A tryptophan in a loop is the most distinctive residue of this site on the target, a cupin domain-containing protein from the Terrabacteria group. The binder is a nanobody, and both chains are numbered sequentially, without an antibody numbering scheme. All structures and binding outcomes here are computational estimates, and none has been measured.

Target sequence: MLDELDAVAAAPDHHIVLFEDDRVRVLETLIRPGEETAVHTHVWSGVLYVIGWSACIRTDEHGTVMMDSVRDGVSPAPGTAIAAAPIPPHALRNVGTQDIHLILTEFKT

Starting nanobody: QLQLVESGGGLVQAGGSMRLSCAASRNIADLQAGWHRQAPGKQRELVAKIKDDKTDYADSVKGRFTISRDNTKNTVYLQMNSLKVEDTAVYYCAAFEFSYWRVYWGQGTQVTVSS

In silico complex, binder last:
């Protein structure tokens, strides 16, 4: 059961459904420089594929900084595929000069 | 939960060597591990990172510092050679868990390089 904080429901400006059936959902995340998502979750495990990356700050639902990509040395290369776990409520702010552009394939089981 | 505990810091003369260790409370082979440092009155900066045996270093330490890991001991190391007074700082171990978009920090260990 998806809840109201699911990425598609809660942060629709930054999550586009590219494909969905009974087993998988494929999301495109696009966050332009200066943009910040609404607080949302990703409820399923999946695989994250990086098309483009930019300096960013991830916060929890209370605004506490959980990751600052520059400070923390986080910079995945384009073309990287990464296992993704379900993520509790969070927001992501693009503080760099490039698009954050990710594809998340979610597994509904 | 992941806990990181640094050790091996202390006083060393310039030109000397020191090895820092970071013990993790669980297996971190899948994580990016790193060392950061913060000198008094300065911002914390990345020193070295390692993921999937790929390493990267700050320009100020290239050729002098080496990051490594022993996954059987859940431990990350920083070998520091040719130490300079400018290397004086609190050194922090960090791990980044990409699946959860989460960074973990140790408590820090003081390294003091005397001339």
């Amino acid at each position: 059961m998806l809840d109201e904080l699911d990425a598609v429901a809660a942060a629709p400006d930054h999550h586009i459904v590219l494909f969905e059936d009974d087993r998988v959902r494929v999301l495109e995340t696009l966050i332009r420089p200066g943009e910040e998502t609404a607080v949302h979750t990703h409820v399923w495990s999946g695989v994250l594929y990086v098309i483009g990356w930019s300096a960013c700050i991830r916060t929890d639902e209370h605004g506490t900084v959980m990751m600052d990509s520059v400070r923390d040395g986080v910079s995945p290369a384009p073309g990287t595929a990464i296992a993704a776990a379900p993520i509790p409520p969070h927001a992501l702010r693009n503080v760099g000069t490039q698009d954050i552009h990710l594809i998340l394939t979610e597994f509904k089981t | 939960q992941l806990q990181l505990v640094e050790s091996g810091g202390g006083l060393v003369q310039a030109g000397g060597s020191m090895r820092l260790s970071c013990a993790a409370s669980r297996n971190i082979a899948d994580l990016q591990a790193g060392w950061h440092r913060q000198a008094p009155g300065k911002q914390r900066e990345l020193v070295a990172k390692i993921k999937d045996d790929k390493t990267d270093y700050a320009d100020s330490v290239k050729g002098r510092f080496t990051i490594s890991r022993d996954n059987t001991k859940n431990t990350v190391y920083l070998q520091m050679n040719s130490l300079k007074v400018e290397d004086t700082a609190v050194y922090y171990c960090a791990a980044f868990e990409f699946s959860y978009w989460r960074v973990y920090w140790g408590q820090g260990t003081q390294v003091t390089v005397s001339s």

The target's Trp53, along with Leu48, Arg58, Met67 and Ile87, meets Trp101 in the nanobody's third binding loop, CDR3. Each variant is made from and compared with the template, the best design so far, which is initially the starting nanobody.

## Valine at 96

What happens on changing CDR3 phenylalanine 96 to valine, removing a ring that rests on the target's Met67 and Val74?

The substitution is predicted to be neutral, and the template stays. The ring may be dispensable, but the variant has no reliable pose to show why.

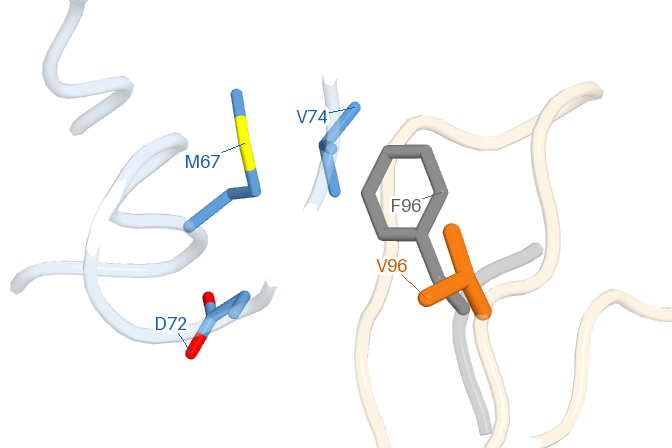
Phenylalanine 96 to valine, with the old side chain gray, the new one orange, and target Met67, Asp72 and Val74 blue. Each close-up shows one of several predicted models, with close polar atoms joined by dashes; the text follows the consensus of the predictions, so the two can differ.

## Glutamate at 32, histidine at 49

The binder's Gln32 (CDR1) and Lys49 (CDR2) hydrogen-bond to the backbone of target Gly73. What follows from changing glutamine 32 to glutamate and lysine 49 to histidine?

Predicted binding is weaker. The pose is uncertain, and although poorer hydrogen-bond donation is a plausible cause, neither substitution can be singled out.

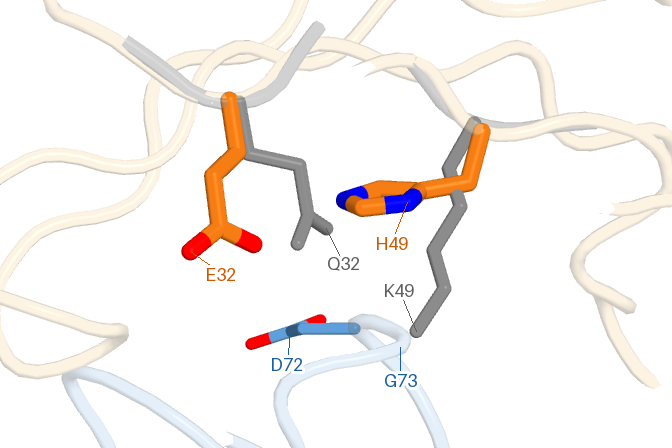
Glutamine 32 to glutamate and lysine 49 to histidine, laid onto the template's pose beside target Asp72 and Gly73.

## Tyrosine at 96

How does changing phenylalanine 96 to tyrosine affect a position that touches the target's Met67 and Val74?

The calculation disfavors it and gives no dependable pose. An added hydroxyl may sit poorly beside these nonpolar side chains.

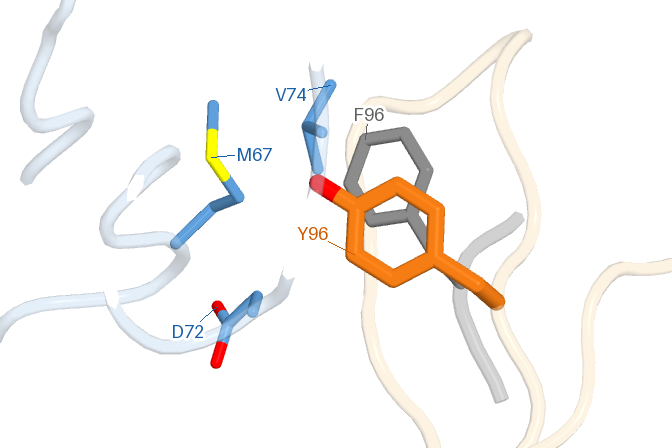
Phenylalanine 96 to tyrosine near target Met67, Asp72 and Val74.

## Tyrosine at 98, aspartate at 99

In CDR3, Phe98 lies against target Val74, Pro76 and Ile82, while Ser99 hydrogen-bonds to the backbone of target Ala83 and Ala85. What comes of changing phenylalanine 98 to tyrosine and serine 99 to aspartate?

The modelled interaction gets weaker. The new contacts are unresolved, but either polar group could be costly to bury on this largely nonpolar surface.

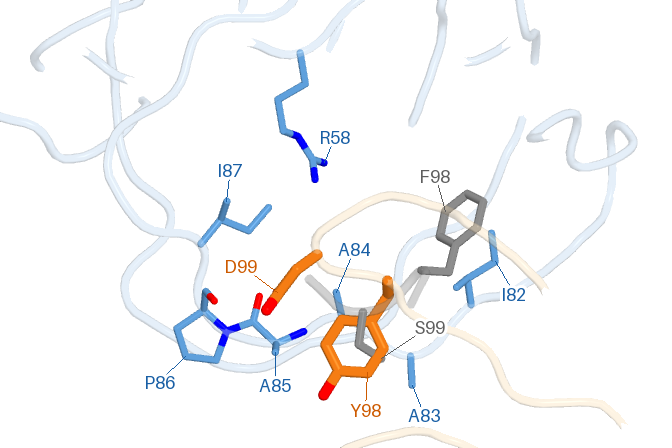
Phenylalanine 98 to tyrosine and serine 99 to aspartate, with target Arg58 and Ile82 through Ile87.

## Tryptophan at 99

What about changing serine 99 to tryptophan, where the binder bonds to the target backbone at Ala83 and Ala85?

This is predicted to be deleterious. No trustworthy pose emerges, though a bulky ring may be hard to fit where the backbones run so close.

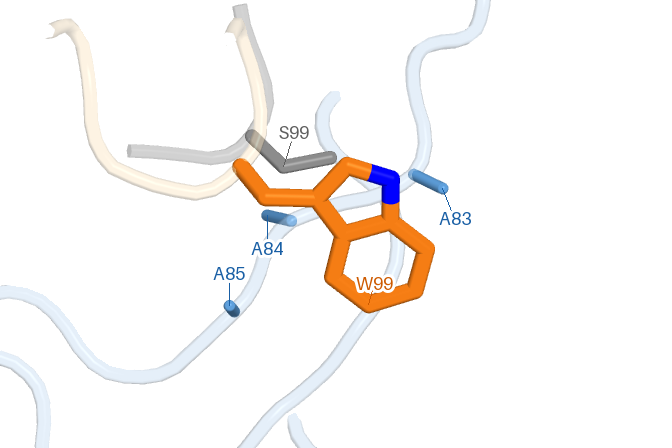
Serine 99 to tryptophan beside target Ala83, Ala84 and Ala85.

## Glutamate at 102

The binder's Arg102, in CDR3, makes no lasting contact with the target. Does changing arginine 102 to glutamate matter?

Predicted binding is essentially unchanged, and the template is kept. Glutamate also finds no steady partner, which probably explains why reversing the charge does so little.

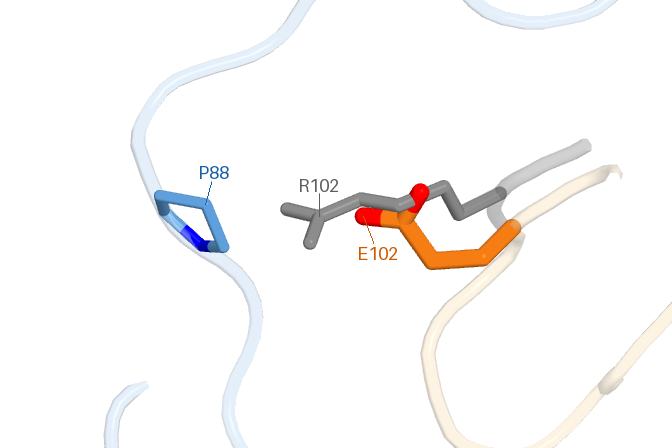
Arginine 102 to glutamate, with target Pro88.

## Valine at 98, tyrosine at 103

The binder's Phe98 touches target Val74, Pro76 and Ile82, and Val103, further along CDR3, touches target Asp72. What is the effect of changing phenylalanine 98 to valine and valine 103 to tyrosine?

The modelled interface deteriorates. Without a reliable pose, lost packing at 98 and crowding at 103 both remain possible causes.

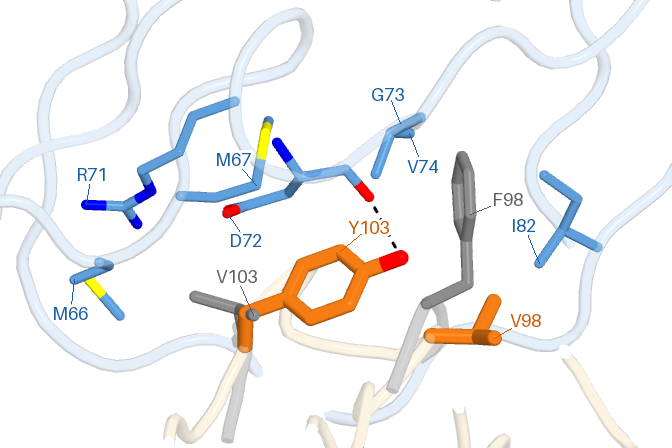
Phenylalanine 98 to valine and valine 103 to tyrosine, with target residues including Met67, Asp72, Val74 and Ile82.

## Leucine at 98, tryptophan at 100

Tyr100 in CDR3 leans on target Ala85. How does the design respond to changing tyrosine 100 to tryptophan, together with phenylalanine 98 to leucine beside target Val74, Pro76 and Ile82?

The pair is disfavored by the calculation, and its placement is uncertain. Leucine may fill too little space or tryptophan too much.

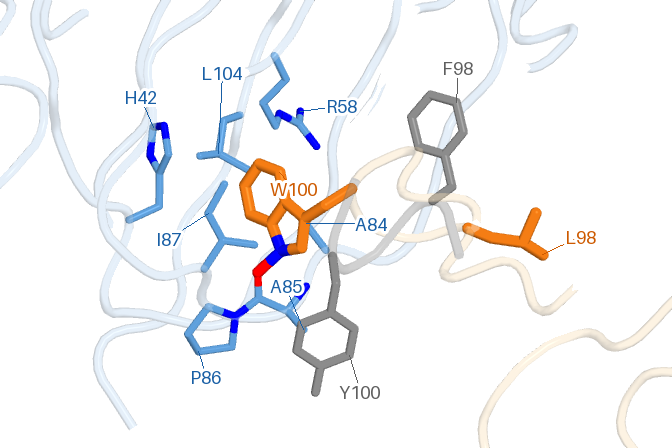
Phenylalanine 98 to leucine and tyrosine 100 to tryptophan, with target residues including Arg58, Ala85 and Ile87.

## Isoleucine at 98

What does changing only phenylalanine 98 to isoleucine do to the fit against target Val74, Pro76 and Ile82?

Predicted binding is weaker. Although the contacts cannot be read with confidence, this suggests that being hydrophobic is not enough and that the ring's shape or reach matters.

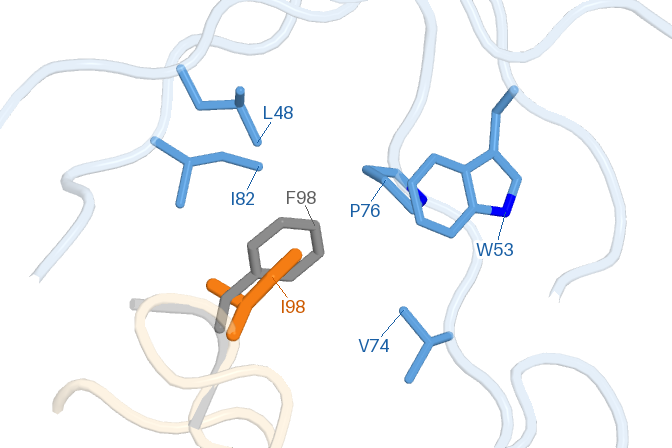
Phenylalanine 98 to isoleucine among target Leu48, Trp53, Val74, Pro76 and Ile82.

## Valine at 99

The binder's Ser99 bonds to target Ala83 through its hydroxyl and to Ala85 through its backbone. What results from changing serine 99 to valine?

The modelled interaction holds about level, so the template stays. Valine keeps the backbone bond and nestles against target Ala83, Ala84 and Ala85. That packing may offset the loss of the hydroxyl and of the backbone bond from binder Trp101 to target Arg58.

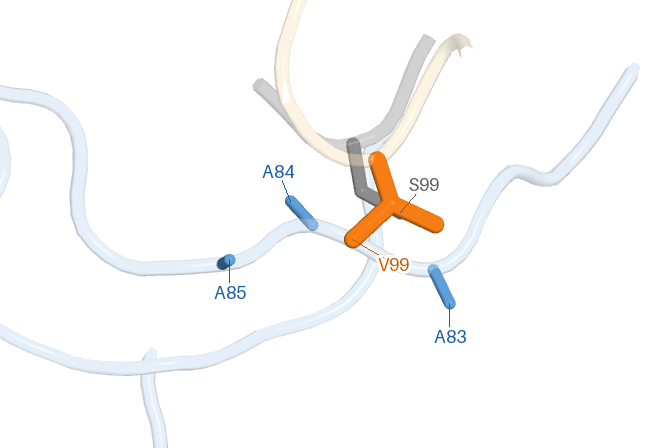
Serine 99 to valine beside target Ala83, Ala84 and Ala85.

## Asparagine at 49

How does changing lysine 49 to asparagine play out, given that this CDR2 lysine bonds to the backbone of target Gly73?

The modelled interaction gets weaker. The pose is unresolved, but asparagine may be too short to reach the same backbone oxygen.

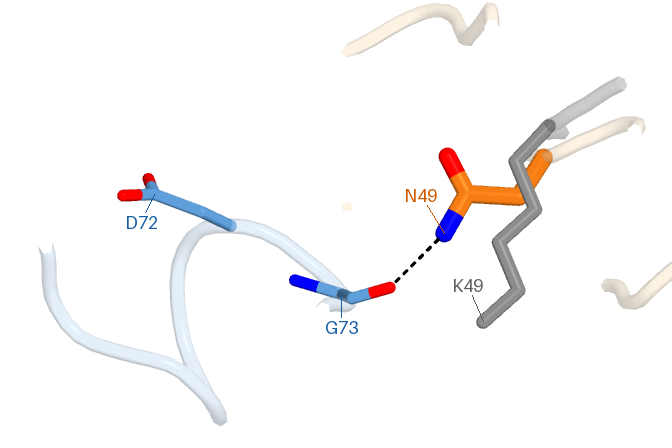
Lysine 49 to asparagine near target Asp72 and Gly73.

## Alanine at 99, glutamate at 102

The binder's Ser99 bonds to target Ala83 and Ala85, whereas its Arg102 has no steady partner. What happens on changing serine 99 to alanine and arginine 102 to glutamate?

Predicted binding is stronger, and this variant becomes the template. Ala99 keeps the backbone bond to target Ala85, Glu102 remains unengaged, and binder Phe96 loses touch with target Met67. These contacts do not explain the gain. Glutamate alone is neutral, which points to alanine or to the combination.

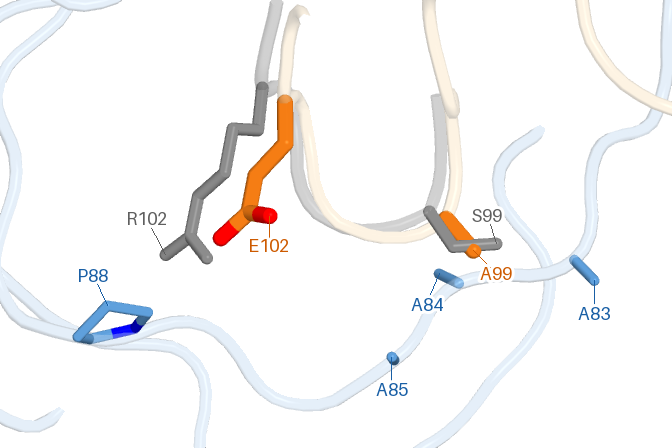
Serine 99 to alanine and arginine 102 to glutamate, with target Ala83 through Ala85 and Pro88.

## Isoleucine at 99

What follows from changing alanine 99 to isoleucine, where the new template's backbone pairs with target Ala85?

The substitution is predicted to be deleterious. There is no dependable pose, but isoleucine may exceed the room available beside the target backbone.

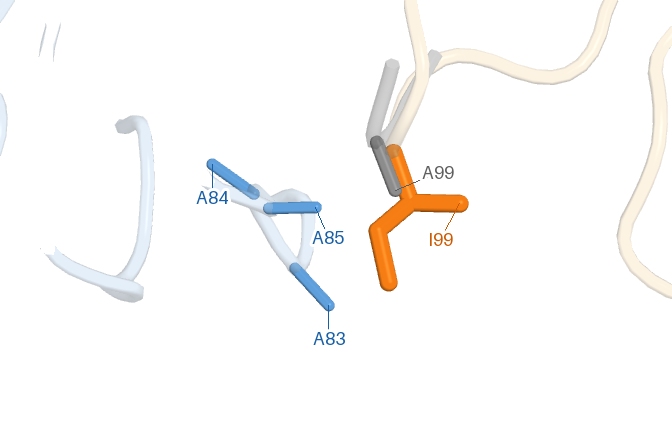
Alanine 99 to isoleucine beside target Ala83, Ala84 and Ala85.

## Threonine at 103

In this template, Val103 rests against target Met67 and Asp72. What is the effect of changing valine 103 to threonine?

The modelled interface improves greatly, and the substitution is carried forward. Threonine still touches target Asp72, now hydrogen-bonds to it, and pairs its backbone with that of target Met66. Elsewhere, binder Gln32 gains a bond to the backbone of target Asp72, Phe96 regains target Met67, and the backbone of Tyr100 bonds to target Arg58. A hydroxyl in place of a methyl group probably suits the aspartate while preserving the side chain's shape.

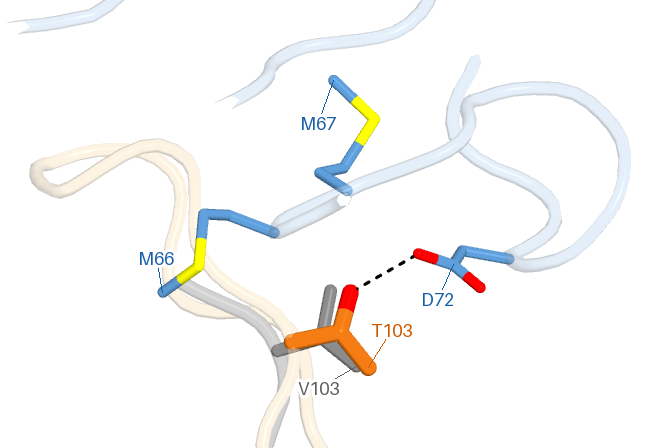
Valine 103 to threonine, with target Met66, Met67 and Asp72.

## Tryptophan at 96 and 99

The binder's Phe96 touches target Met67 and Val74, and its Ala99 pairs with target Ala85. What comes of changing phenylalanine 96 to tryptophan and alanine 99 to tryptophan?

Predicted binding is far weaker. Trp96 keeps the same partners, while Trp99 spreads over target His42, Leu48, Ala84, Ala85, Ile87 and Leu104. The binder's Trp101 loses target Leu48 and Ile87 and its backbone bond to Arg58. Trp99 may be competing for its space, though Trp96 could also contribute.

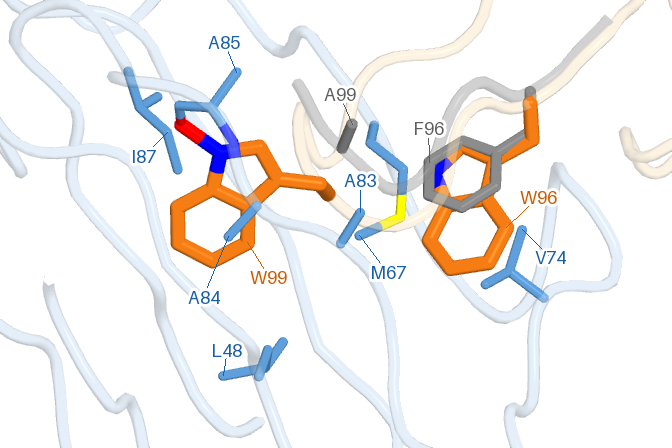
Phenylalanine 96 and alanine 99 to tryptophan, with target residues including Leu48, Met67, Val74, Ala85 and Ile87.

## Lysine at 32

The binder's Gln32 now bonds to the backbone of target Asp72 and Gly73. How does changing glutamine 32 to lysine fare?

It is disfavored by the calculation. Lysine keeps the bond to target Asp72 and lies against Gly73 and Val74, but neither it nor binder Lys49 now bonds to Gly73. The neighboring positive charges may repel each other.

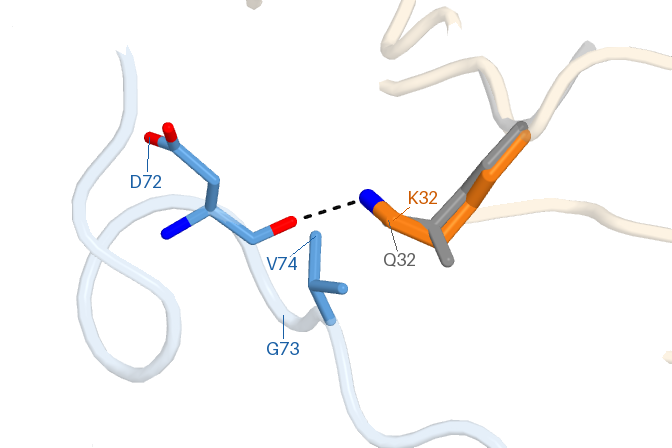
Glutamine 32 to lysine near target Asp72, Gly73 and Val74.

## Valine at 96 in the current template

With Ala99, Glu102 and Thr103 in the binder, what does changing phenylalanine 96 to valine do at its contact with target Met67 and Val74?

The modelled interaction gets stronger, making this variant the template. Valine touches only target Val74, while binder Phe98 picks up target Met67. The smaller residue may give Phe98 room to settle. The same substitution is neutral in the starting design, so its value appears to depend on the surrounding loop.

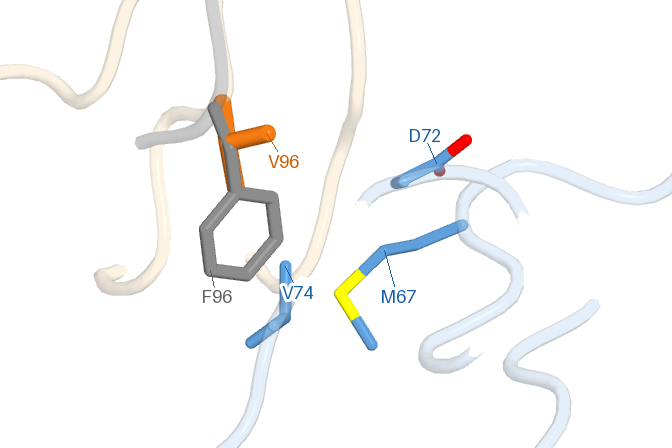
Phenylalanine 96 to valine, with target Met67, Asp72 and Val74.

## Arginine at 98

The binder's Phe98 now sits among target Leu48, Trp53, Met67, Val74 and Ile82. What results from changing phenylalanine 98 to arginine?

The modelled interface deteriorates sharply. Arginine only grazes target Ile82 and Ala83, and the nanobody shifts. Its Tyr100 leaves target Ala85 for Trp53, Val74 and Pro76, its Ala99 loses the backbone bond, and its Trp101 loses target Leu48. The hydrophobic patch probably cannot accommodate a buried charge.

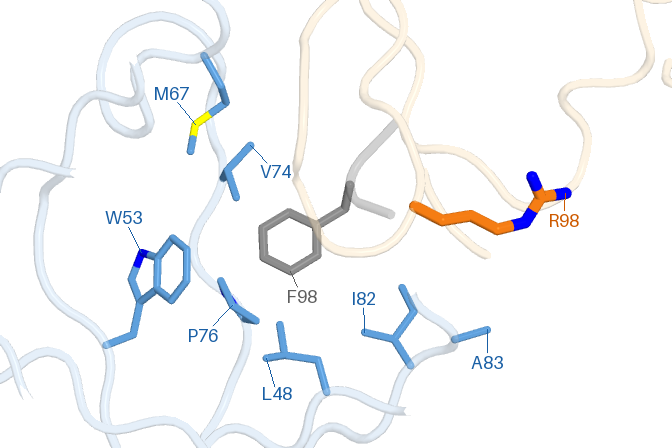
Phenylalanine 98 to arginine, with target residues including Trp53, Val74, Ile82 and Ala83.

## Tryptophan at 98, phenylalanine at 99

The template's Phe98 occupies that same patch, while its Ala99 touches target Ala84 and bonds to Ala85. What happens on changing phenylalanine 98 to tryptophan and alanine 99 to phenylalanine?

Predicted binding is much weaker. Trp98 meets target Val74, Pro76 and Ile82 but misses Leu48, Trp53 and Met67. Phe99 keeps the backbone bond and covers target Ala83 through Ala85. Extra bulk at either position may keep the loop from seating fully.

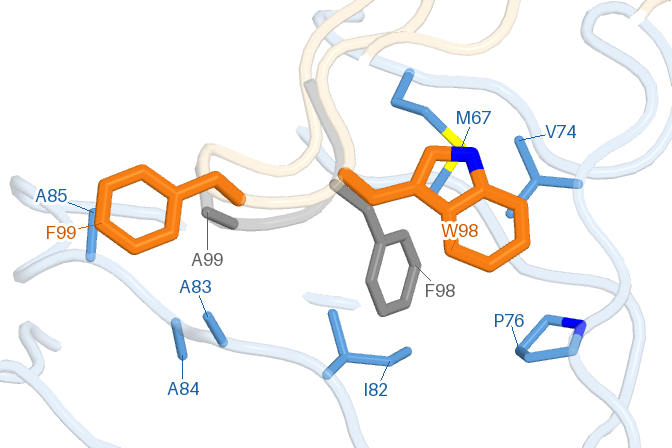
Phenylalanine 98 to tryptophan and alanine 99 to phenylalanine, with target Met67, Val74, Pro76 and Ile82 through Ala85.

## What the predictions favor

The best design overall combines phenylalanine 96 to valine, serine 99 to alanine, arginine 102 to glutamate and valine 103 to threonine. Its predicted binding is far stronger than the starting nanobody's, and its interface is modelled with confidence.

Final nanobody: QLQLVESGGGLVQAGGSMRLSCAASRNIADLQAGWHRQAPGKQRELVAKIKDDKTDYADSVKGRFTISRDNTKNTVYLQMNSLKVEDTAVYYCAAVEFAYWETYWGQGTQVTVSS

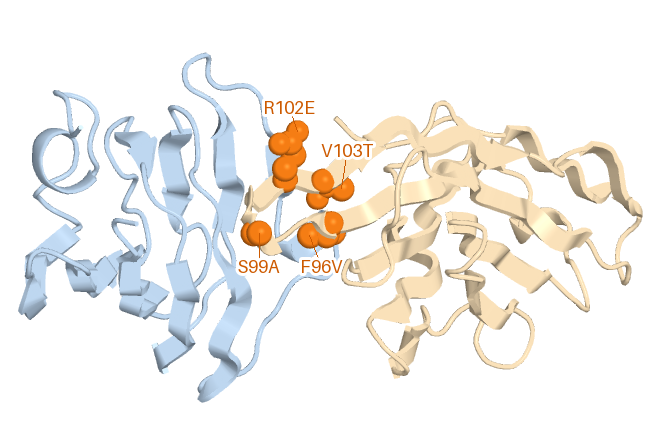
The final complex, with the target pale blue, the binder pale orange and the substituted side chains as orange spheres.

The predictions favor an aromatic center in CDR3, with Phe98 and Trp101 sharing the target's Leu48, Trp53 and Met67. Beside them, Tyr100 lies on target Ala85 and Ile87. Trp101 is never varied, so its importance is inferred from contacts alone. Small residues suit the nearby binder positions: alanine at 99 for backbone pairing with target Ala85, threonine at 103 for bonding to target Asp72 and, in that setting, valine at 96. Glu102 ends up against target Met66 but shows no benefit alone.

Along the target backbone from Arg71 to Gly73, the models favor keeping the binder's hydrogen-bond donors Gln32 and Lys49, accompanied by the untested framework residue His36. They argue against a shorter side chain at 49, lysine at 32, tyrosine at 96, a charged or aliphatic replacement at 98, and anything bulky at 99.